Fitting an antibody to a bacterial ribonucleoside-diphosphate reductase

A cysteine at the start of a helix is the landmark of this site, with a second cysteine just before it and lysines and an arginine nearby. The target is a bacterial ribonucleoside-diphosphate reductase, possibly just one domain of it, and the binder is an antibody Fv. All structures here are computed, and each verdict rests on a prediction of the interface, with no affinity measured.

Target sequence: MHAIIYTKPNCPKCRLTDARLSMPHTTRLATDDDYTRFRAKGYQSMPVVQVYRGGTVVDEWSDLQVDSINRWNHA

Starting design: VH: QVQLQESGPGLVKPSQTLSLTCTVSGYSDITEYVWNWIRQHPGKGLEWIGYIDGEGKPKYNPSLKSRVTISRDTSKNQFSLKLSSVTAADTAVYYCARANYVFDYWGQGTLVTVSS VL: DVVMTQSPLSLPVTLGQPASISCRSSQSLVDGFGDSDAEWFQQRPGQSPRLLIYGTSFRESGVPDRFSGSGSGTDFTLKISRVEAEDVGVYYCYQGSISHYTFGQGTKLEIK

Modelled complex:
């Protein structure tokens, strides 16, 4: 299980998510293709977090989501 | 804890190059995060000078861009500022600061006076 | 350049009373994803700046809960619900979202 935190250059909520998420994760600046995908899902705030099991996304959220962070910190 | 410390000459003559070094210590590596120079003129506010990112790529304030070079020495965990062709208007307290998306750690600041 | 304009520039306050500092940007700070962010720094006499508020409303670790931030777009506010003697200093708003990074002029808070 690992997470990818998609970020932007000035992203206070990315800072909070990166600091509070204790499961294995990496950060990645969103590309133009990433922005297109995330807007198509209706996301309107960074970060976007995707949790992977192998090659499969098993959880996903946008914005600062304390409940989602806590769920994976206790998993 | 992360600590940042500025060092360099406190007095520089007009037309010369101002040169400062920031030494980063504690649990932080300059190949991560974004490393900034910010200055504060006497009795005035703060001005962002520029940064060098964890990949070694600089970005500069457009108002200073022609005179500024920011570089790093990863083996010493240091990054440096050079400001060329200084005048009295460059007299200020110079700070280095780490950005983890926001400026969360600042050095103590060092006063640099430009005077004949 | 984005100009950050603070009001007031000088703020004398009676101990225990609330304080409010306004910051206005010359351009909207709403980014392409819809987030609108400003930061607030405190500089006590003789000290380096210290982060208080980031992302408009999030308190930095160790900042008392009497400090709060709000706003969006072009208008941002720092509030201190009850001013204490240790709050004396200069307060700066800041944006790092648009073009290059810019600070407000500062607001000097004093106990009267």
């Amino acid at each position: 299980m690992h997470a990818i935190i998609y970020t932007k250059p000035n992203c206070p909520k990315c800072r909070l998510t990166d600091a509070r998420l204790s499961m294995p994760h990496t950060t990645r600046l969103a590309t133009d293709d990433d922005y297109t995908r995330f807007r198509a899902k209706g996301y309107q705030s960074m970060p976007v977090v995707q949790v992977y099991r192998g090659g499969t996304v098993v959880d996903e959220w946008s914005d600062l989501q304390v409940d989602s962070i806590n769920r994976w910190n206790h998993a | 804890q992360v600590q940042l410390q500025e060092s360099g000459p406190g007095l520089v003559k007009p037309s010369q190059t101002l040169s400062l070094t920031c030494t980063v210590s504690g649990y932080s590596d300059i190949t991560e995060y974004v490393w900034n120079w910010i200055r504060q003129h006497p009795g005035k506010g703060l001005e962002w000078i520029g940064y060098i990112d964890g990949e070694g790529k600089p970005k500069y304030n457009p108002s200073l861009k022609s005179r500024v070079t920011i570089s790093r020495d990863t083996s010493k965990n240091q990054f440096s500022l050079k400001l060329s062709s200084v005048t009295a208007a460059d007299t200020a307290v110079y700070y280095c600061a780490r950005a983890n998306y926001v400026f969360d750690y600042w050095g103590q600041g060092t006063l640099v006076t430009v005077s004949s | 350049d984005v100009v950050m304009t603070q009001s007031p520039l000088s703020l004398p306050v009676t101990l225990g009373q609330p304080a409010s500092i306004s910051c206005r940007s010359s351009q909207s700070l709403v980014d392409g994803f819809g987030d609108s962010d400003a930061e607030w720094f405190q500089q006590r006499p003789g000290q380096s700046p210290r982060l208080l508020i980031y992302g408009t409303s999030f308190r930095e670790s160790g900042v008392p809960d009497r400090f709060s931030g709000s706003g969006s777009g072009t208008d941002f506010t720092l509030k201190i619900s009850r001013v204490e003697a240790e709050d004396v200093g200069v307060y700066y708003c800041y944006q790092g979202s648009i073009s290059h990074y810019t600070f407000g002029q500062g607001t000097k808070l004093e106990i009267k």

Numbering runs sequentially along each chain, with no antibody scheme. Residues marked heavy-chain or light-chain are the binder's, and all others are the target's. Each round alters the reference, meaning the best design so far.

Round 1. What comes of heavy-chain Y101R with light-chain G96L and S97F? The tyrosine lies against target Thr7, Cys11, Cys14 and Arg15, the glycine's backbone hydrogen-bonds to Asn10, and the serine grazes Asn10.

Prediction: The variant scores far below the reference and is dropped. The model cannot place it reliably. Positive charge beside Arg15 and crowding around Asn10 are both plausible causes.

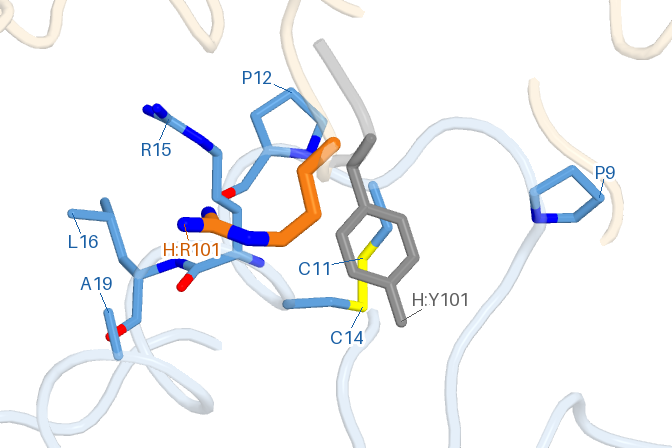
Heavy-chain Y101R, laid onto the earlier pose near target Cys11, Cys14 and Arg15, with the old side chain gray, the new one orange and target residues blue. Each close-up shows one of several predicted models, with close polar atoms joined by dashes; some don't hold up in repeat predictions, and the text doesn't count them.

Round 2. How about heavy-chain N100Y and Y101E with light-chain G32N? The asparagine brushes target Arg15, the tyrosine covers the cysteines, and the glycine's backbone bonds to Arg39.

Prediction: Binding is predicted to weaken greatly, and no dependable pose emerges. Glutamate complements Arg15 in charge, but probably covers the cysteines poorly. The reference stays.

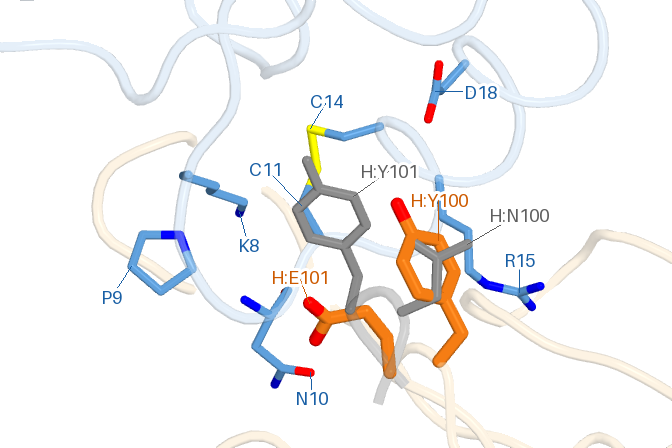
Heavy-chain Y101E and N100Y near target Cys11, Cys14, Arg15 and Asp18.

Round 3. What if heavy-chain Y101K joins light-chain D35A and F58I? Besides the tyrosine over the cysteines, this replaces an aspartate that salt-bridges target Lys8 and Lys13 and hydrogen-bonds to Ser45 and Met46, and a phenylalanine against Lys13, Leu16 and Leu64.

Prediction: The predicted effect is strongly negative, so nothing is kept. With no trustworthy pose, the lost rings and lost charge pairing remain joint suspects.

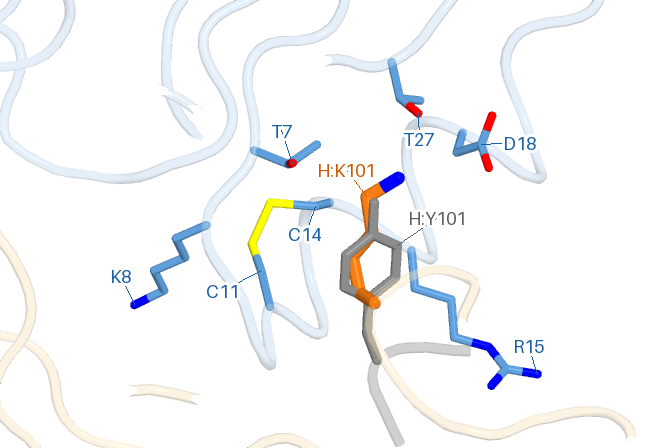
Heavy-chain Y101K near target Thr7, Cys14 and Arg15.

Round 4. What does heavy-chain A99N do alone? This CDR-H3 alanine has no lasting contact with the target.

Prediction: It scores above the reference and replaces it. The new amide hydrogen-bonds to target Asn10, heavy-chain Val34 and Tyr51 settle against Pro9, and heavy-chain Tyr101 pairs backbones with Cys11. Salt bridges to Arg15 and Lys8 and a hydrogen bond to Arg39 go. Anchoring the target's Pro9–Cys11 loop apparently outweighs those losses.

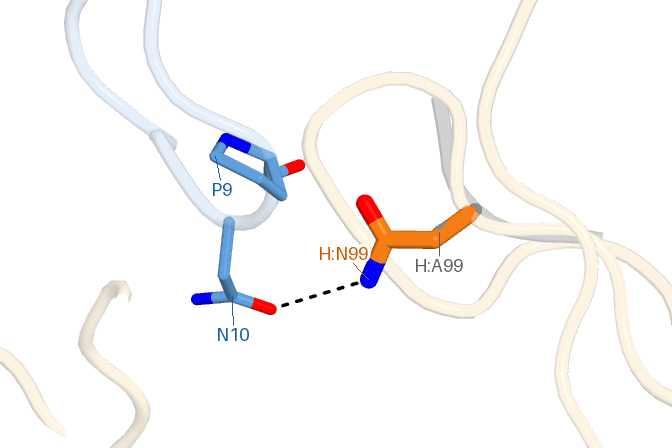
Heavy-chain A99N beside target Pro9 and Asn10, with the old binder laid onto the new pose.

Round 5. How do heavy-chain V102W and light-chain G55W and I98W fare? The valine rests on target Arg15, the glycine skims Pro12, and the isoleucine meets Lys8 and Tyr35.

Prediction: By the model, this variant is far less likely to bind, and it is discarded. Its pose is uncertain, but the tryptophans may simply need more room than exists.

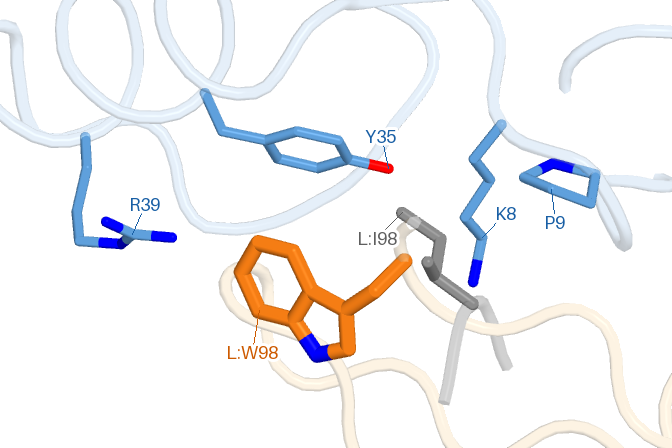
Light-chain I98W near target Lys8 and Tyr35.

Round 6. What about heavy-chain Y101F with light-chain S36T? The tyrosine now also hydrogen-bonds to target Asp18, while the serine has no regular partner.

Prediction: The pair scores below the reference and is set aside. Phenylalanine still covers the cysteines but leaves Asp18, and the threonine finds no partner. The heavy-chain contacts with Pro9 and Asn10 gained in round 4 vanish, which may explain the decline.

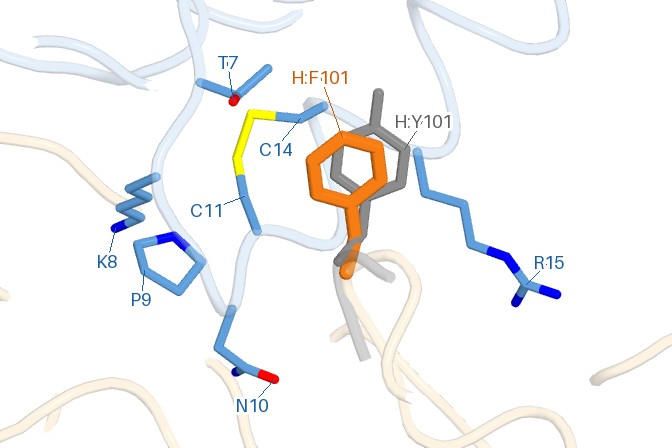
Heavy-chain Y101F near target Cys11, Cys14 and Arg15.

Round 7. What follows from heavy-chain Y101V with light-chain F58M and E60Q? The tyrosine spans the target cysteines and Asp18, the phenylalanine touches Leu16, and the glutamate salt-bridges Arg15.

Prediction: Modelled binding weakens sharply, leaving no reliable pose and the reference unchanged. Valine likely cannot fill the ring's space, and glutamine gives up the charge that suits Arg15.

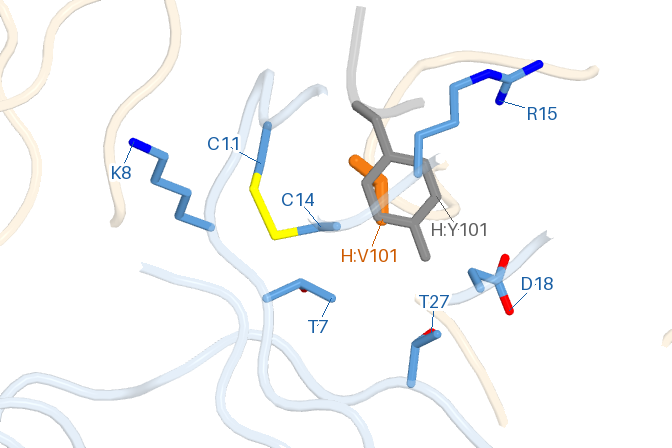
Heavy-chain Y101V near target Thr7, Cys14 and Asp18.

Round 8. And heavy-chain Y101K with light-chain Y54E? The first tyrosine covers the target cysteines, and the second, a framework residue, leans on Arg15 and Leu16.

Prediction: This scores far below the reference and is rejected. The model settles on no pose, perhaps because flexible, charged side chains replace broad packing surfaces along the target helix.

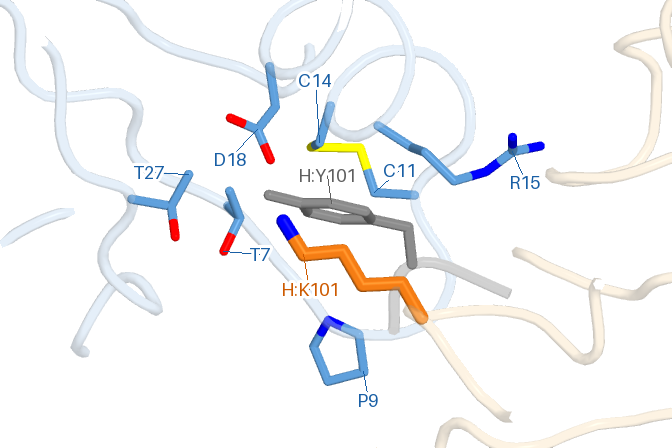
Heavy-chain Y101K near target Cys11, Cys14 and Asp18.

Round 9. What is the effect of light-chain D31Y alone? This CDR-L1 aspartate hydrogen-bonds through its backbone to target Arg39.

Prediction: The predicted effect is large and negative, with no credible pose, so the aspartate stays. A backbone bond could survive substitution, which suggests that size, loop shape or negative charge near Lys8 and Arg39 matters here.

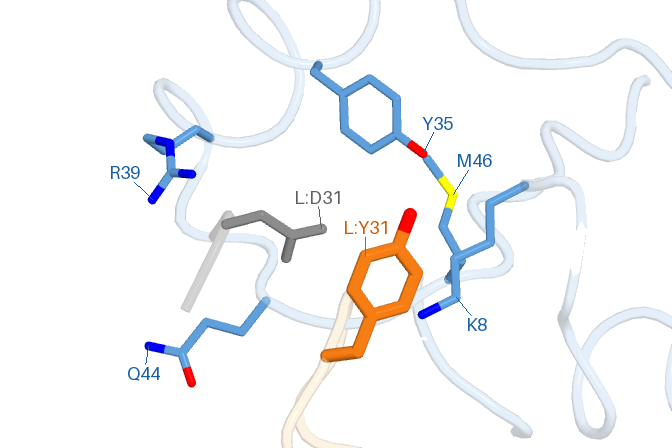
Light-chain D31Y, laid onto the earlier pose near target Lys8, Tyr35 and Arg39.

Round 10. How do light-chain D37Q and I98E compare with the reference? The aspartate just reaches target Lys13, and the isoleucine lies against Lys8 and Tyr35.

Prediction: They are predicted to weaken binding and are not kept. The glutamine only grazes Pro12 and Lys13, and the glutamate keeps Tyr35 but loses Lys8. New packing elsewhere on Pro9 and Leu29 apparently does not compensate.

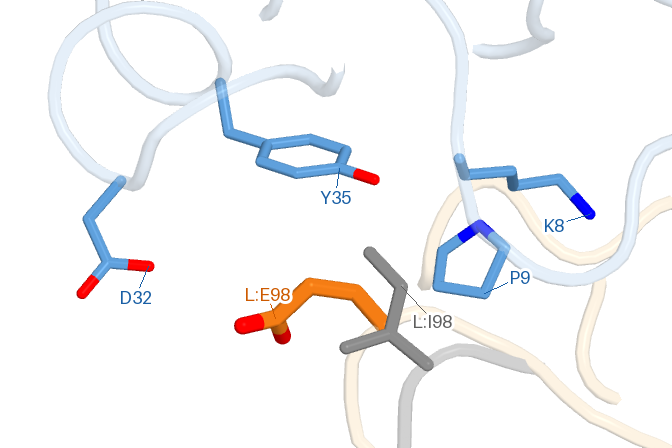
Light-chain I98E near target Lys8 and Tyr35.

Round 11. What happens with heavy-chain E32L and light-chain Y101F? The glutamate has no stable contact, and this CDR-L3 tyrosine lightly touches target Pro9 and Asn10.

Prediction: The model rates this variant more likely to bind, making it the reference. The leucine remains unengaged, but the phenylalanine packs against Pro9 and Asn10, perhaps seating closer without a hydroxyl. Light-chain Asp35 regains its Lys8 salt bridge, and light-chain Tyr54 reaches Pro12.

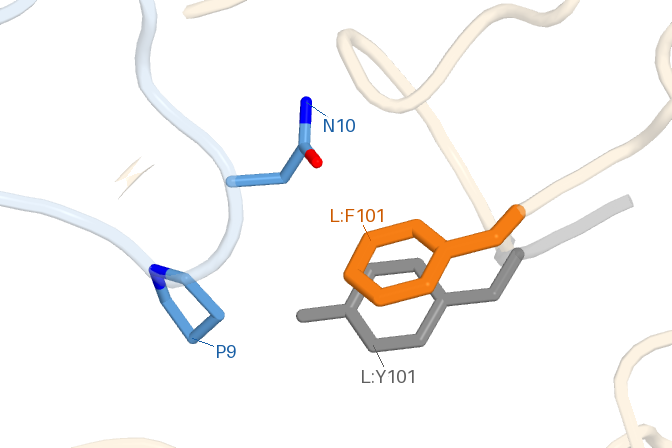
Light-chain Y101F beside target Pro9 and Asn10.

Round 12. What about heavy-chain E55S with light-chain D37L and F58Y? The glutamate is unpartnered, the aspartate skims target Lys13, and the phenylalanine rests on Leu16.

Prediction: The predicted effect is positive, and all three carry forward. The leucine packs against Pro12 and Lys13, the tyrosine keeps Leu16, and the serine stays clear. Fuller coverage of the helix's start is a plausible, though unisolated, reason.

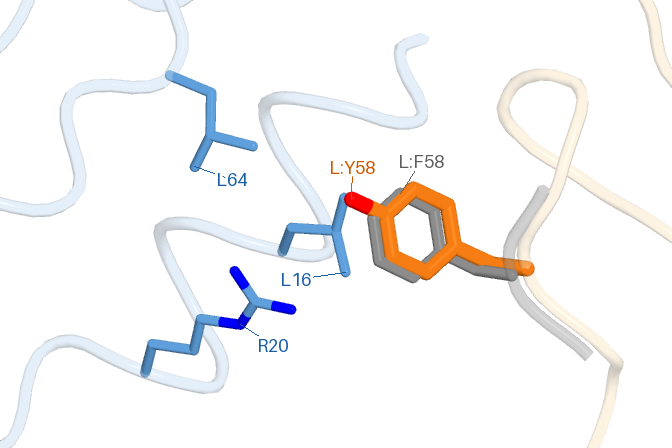
Light-chain F58Y near target Leu16, Arg20 and Leu64.

Round 13. How do heavy-chain Y101F and light-chain S36T behave in this background? The tyrosine still covers the target cysteines and bonds to Asp18, and the serine remains unpartnered.

Prediction: They score far below the reference and are dropped. The ring adds Thr27 but loses its Asp18 hydrogen bond, and the threonine engages nothing. Light-chain bonds to Ser45 and Lys8 disappear, as does heavy-chain packing on Leu29. The threonine might disturb CDR-L1, but neither substitution is tested alone.

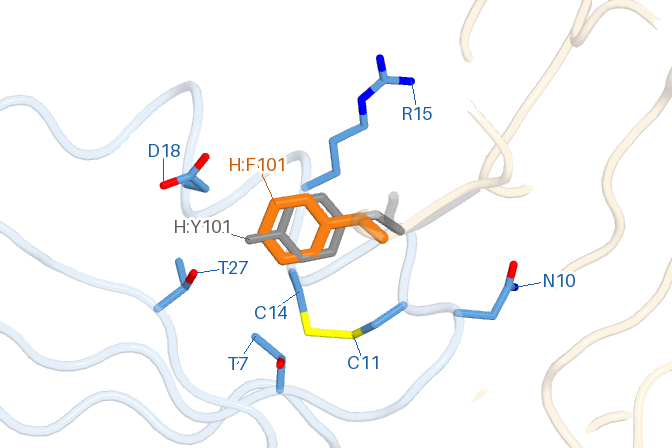
Heavy-chain Y101F near target Cys14, Asp18 and Thr27.

Round 14. What if heavy-chain Y101F comes with heavy-chain N100Y and light-chain L37E? The tyrosine sits over the target cysteines, the asparagine has no consistent contact, and the leucine meets Pro12 and Lys13.

Prediction: This combination is predicted to strengthen binding and becomes the reference. The phenylalanine keeps its Cys11 backbone bond and reaches Thr27, as does heavy-chain Leu32. The new tyrosine brushes Asp18. The glutamate preserves the leucine's packing and may suit Lys13 electrostatically. The lost hydroxyl thus looks dispensable, casting more suspicion on light-chain S36T in rounds 6 and 13.

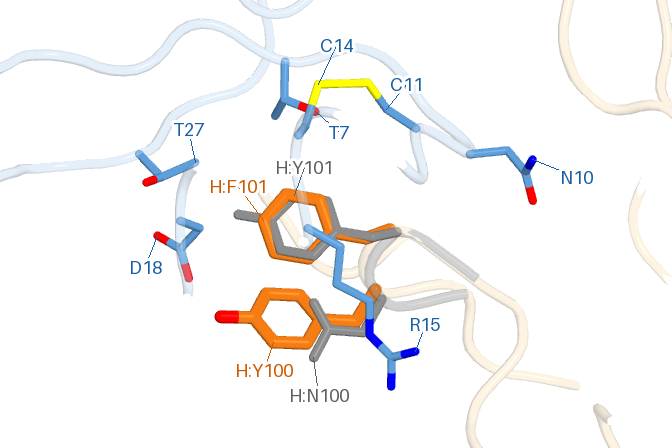
Heavy-chain Y101F and N100Y near target Cys14, Arg15, Asp18 and Thr27.

Round 15. What comes of heavy-chain G54F with light-chain E37L and F101Y? The glycine has no steady partner, the glutamate lies on target Pro12 and Lys13, and the phenylalanine on Pro9 and Asn10.

Prediction: Binding is modelled as much weaker, so the reference stands. The new phenylalanine finds nothing, the leucine keeps only Pro12, and the tyrosine merely grazes Asn10. Heavy-chain packing on Pro9 and Thr27 is lost, probably outweighing new hydrogen bonds to Asp18 and Asn10.

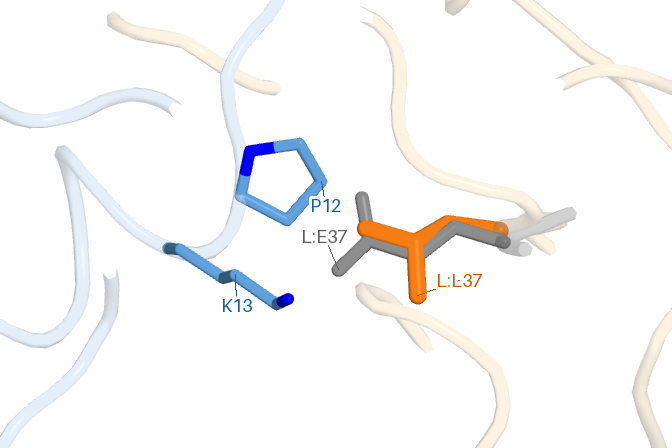
Light-chain E37L beside target Pro12 and Lys13.

Round 16. How about heavy-chain K57S with light-chain E37L? The lysine salt-bridges target Asp32, and the glutamate contacts Pro12 and Lys13.

Prediction: The variant is much less likely to bind, by the model, and is discarded. The serine loses Asp32, the leucine loses Lys13, and contacts elsewhere with Thr27 and Ser45 go. Since leucine served in round 12, the broken salt bridge may be an important part of the cost.

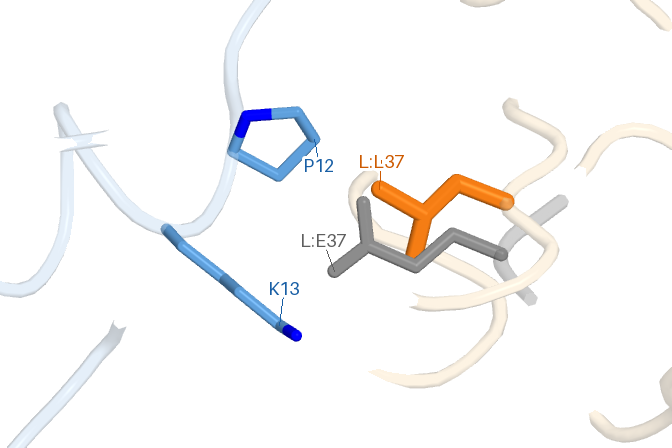
Light-chain E37L next to target Pro12 and Lys13.

Round 17. What do light-chain S57I and G96T bring? The serine has no lasting contact, and the glycine skims target Pro9 and Asn10.

Prediction: The predicted effect is negative, and neither is kept. The isoleucine stays unengaged. The threonine packs against Asn10 and light-chain Ile98 gains Tyr35, but light-chain Asp35 loses Lys13 and heavy-chain Leu32 loses Thr27. Added bulk may nudge the binder aside.

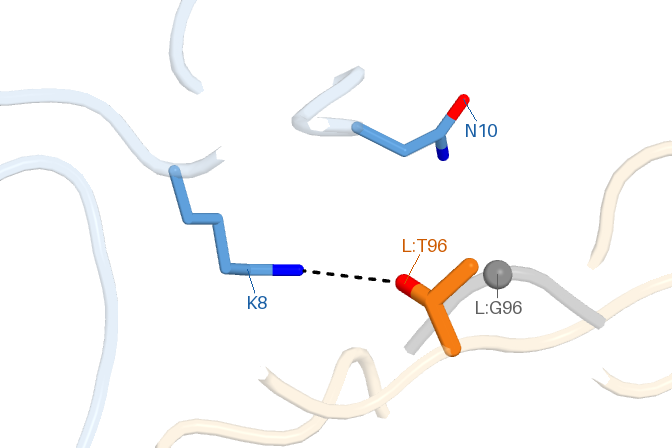
Light-chain G96T near target Lys8 and Asn10.

Round 18. What results from heavy-chain V34Q with light-chain F101Y? The valine meets target Pro9 and Leu29, and the phenylalanine meets Pro9 and Asn10.

Prediction: The pair scores far below the reference, which stays. Neither new residue holds a contact. Despite new bonds to Asp18 and Lys8, the heavy chain loses its hold on Pro9, Thr27 and Asp32. Polar groups seem poorly suited to the surface around Pro9.

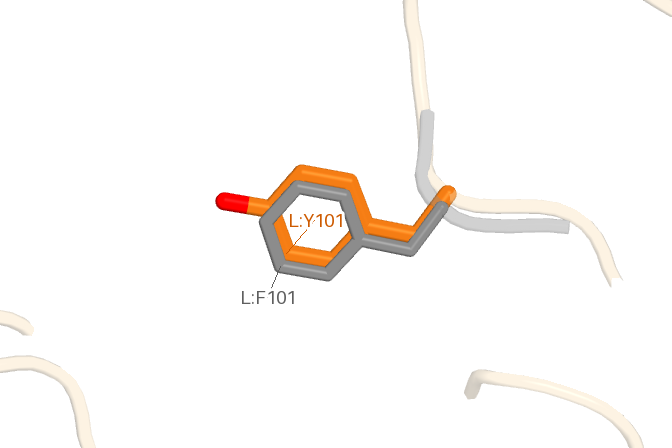
Light-chain F101Y, with the old binder laid onto the new pose and no target residue close enough to draw.

The best design is that of round 14, which scores far above the start and has a confidently predicted interface. It carries heavy-chain E32L, E55S, A99N, N100Y and Y101F, and light-chain D37E, F58Y and Y101F.

Final design: VH: QVQLQESGPGLVKPSQTLSLTCTVSGYSDITLYVWNWIRQHPGKGLEWIGYIDGSGKPKYNPSLKSRVTISRDTSKNQFSLKLSSVTAADTAVYYCARNYFVFDYWGQGTLVTVSS VL: DVVMTQSPLSLPVTLGQPASISCRSSQSLVDGFGDSEAEWFQQRPGQSPRLLIYGTSYRESGVPDRFSGSGSGTDFTLKISRVEAEDVGVYYCYQGSISHFTFGQGTKLEIK

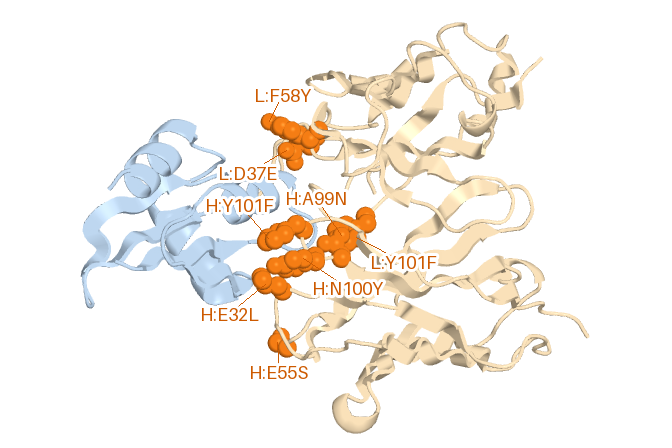
The whole final complex, with the target pale blue, the binder pale orange and side chains that differ from the start as orange spheres.

The predictions favor nonpolar packing around target Pro9, from heavy-chain Val34, the ring of heavy-chain Tyr51 and light-chain Phe101. Next door, Asn10 suits hydrogen-bonding partners: heavy-chain Asn99, the one gain isolated by a single substitution, plus light-chain Glu39 and Tyr94. Heavy-chain position 101 favors an aromatic ring over Cys14 and Arg15. Light-chain Tyr54 and Tyr58 cover Leu16, while light-chain Phe33, never varied, packs broadly from Tyr35 to Met46.

Around these, the model favors complementary charges: light-chain Asp35 and Glu37 near Lys13, light-chain Glu60 at Arg15, and heavy-chain Lys57 at Asp32. It argues against tyrosine at light-chain 31 and, with the caution that these came in combinations, against charged or small residues at heavy-chain 101, polar replacements facing Pro9, and extra bulk at light-chain 36, 55, 96 and 98.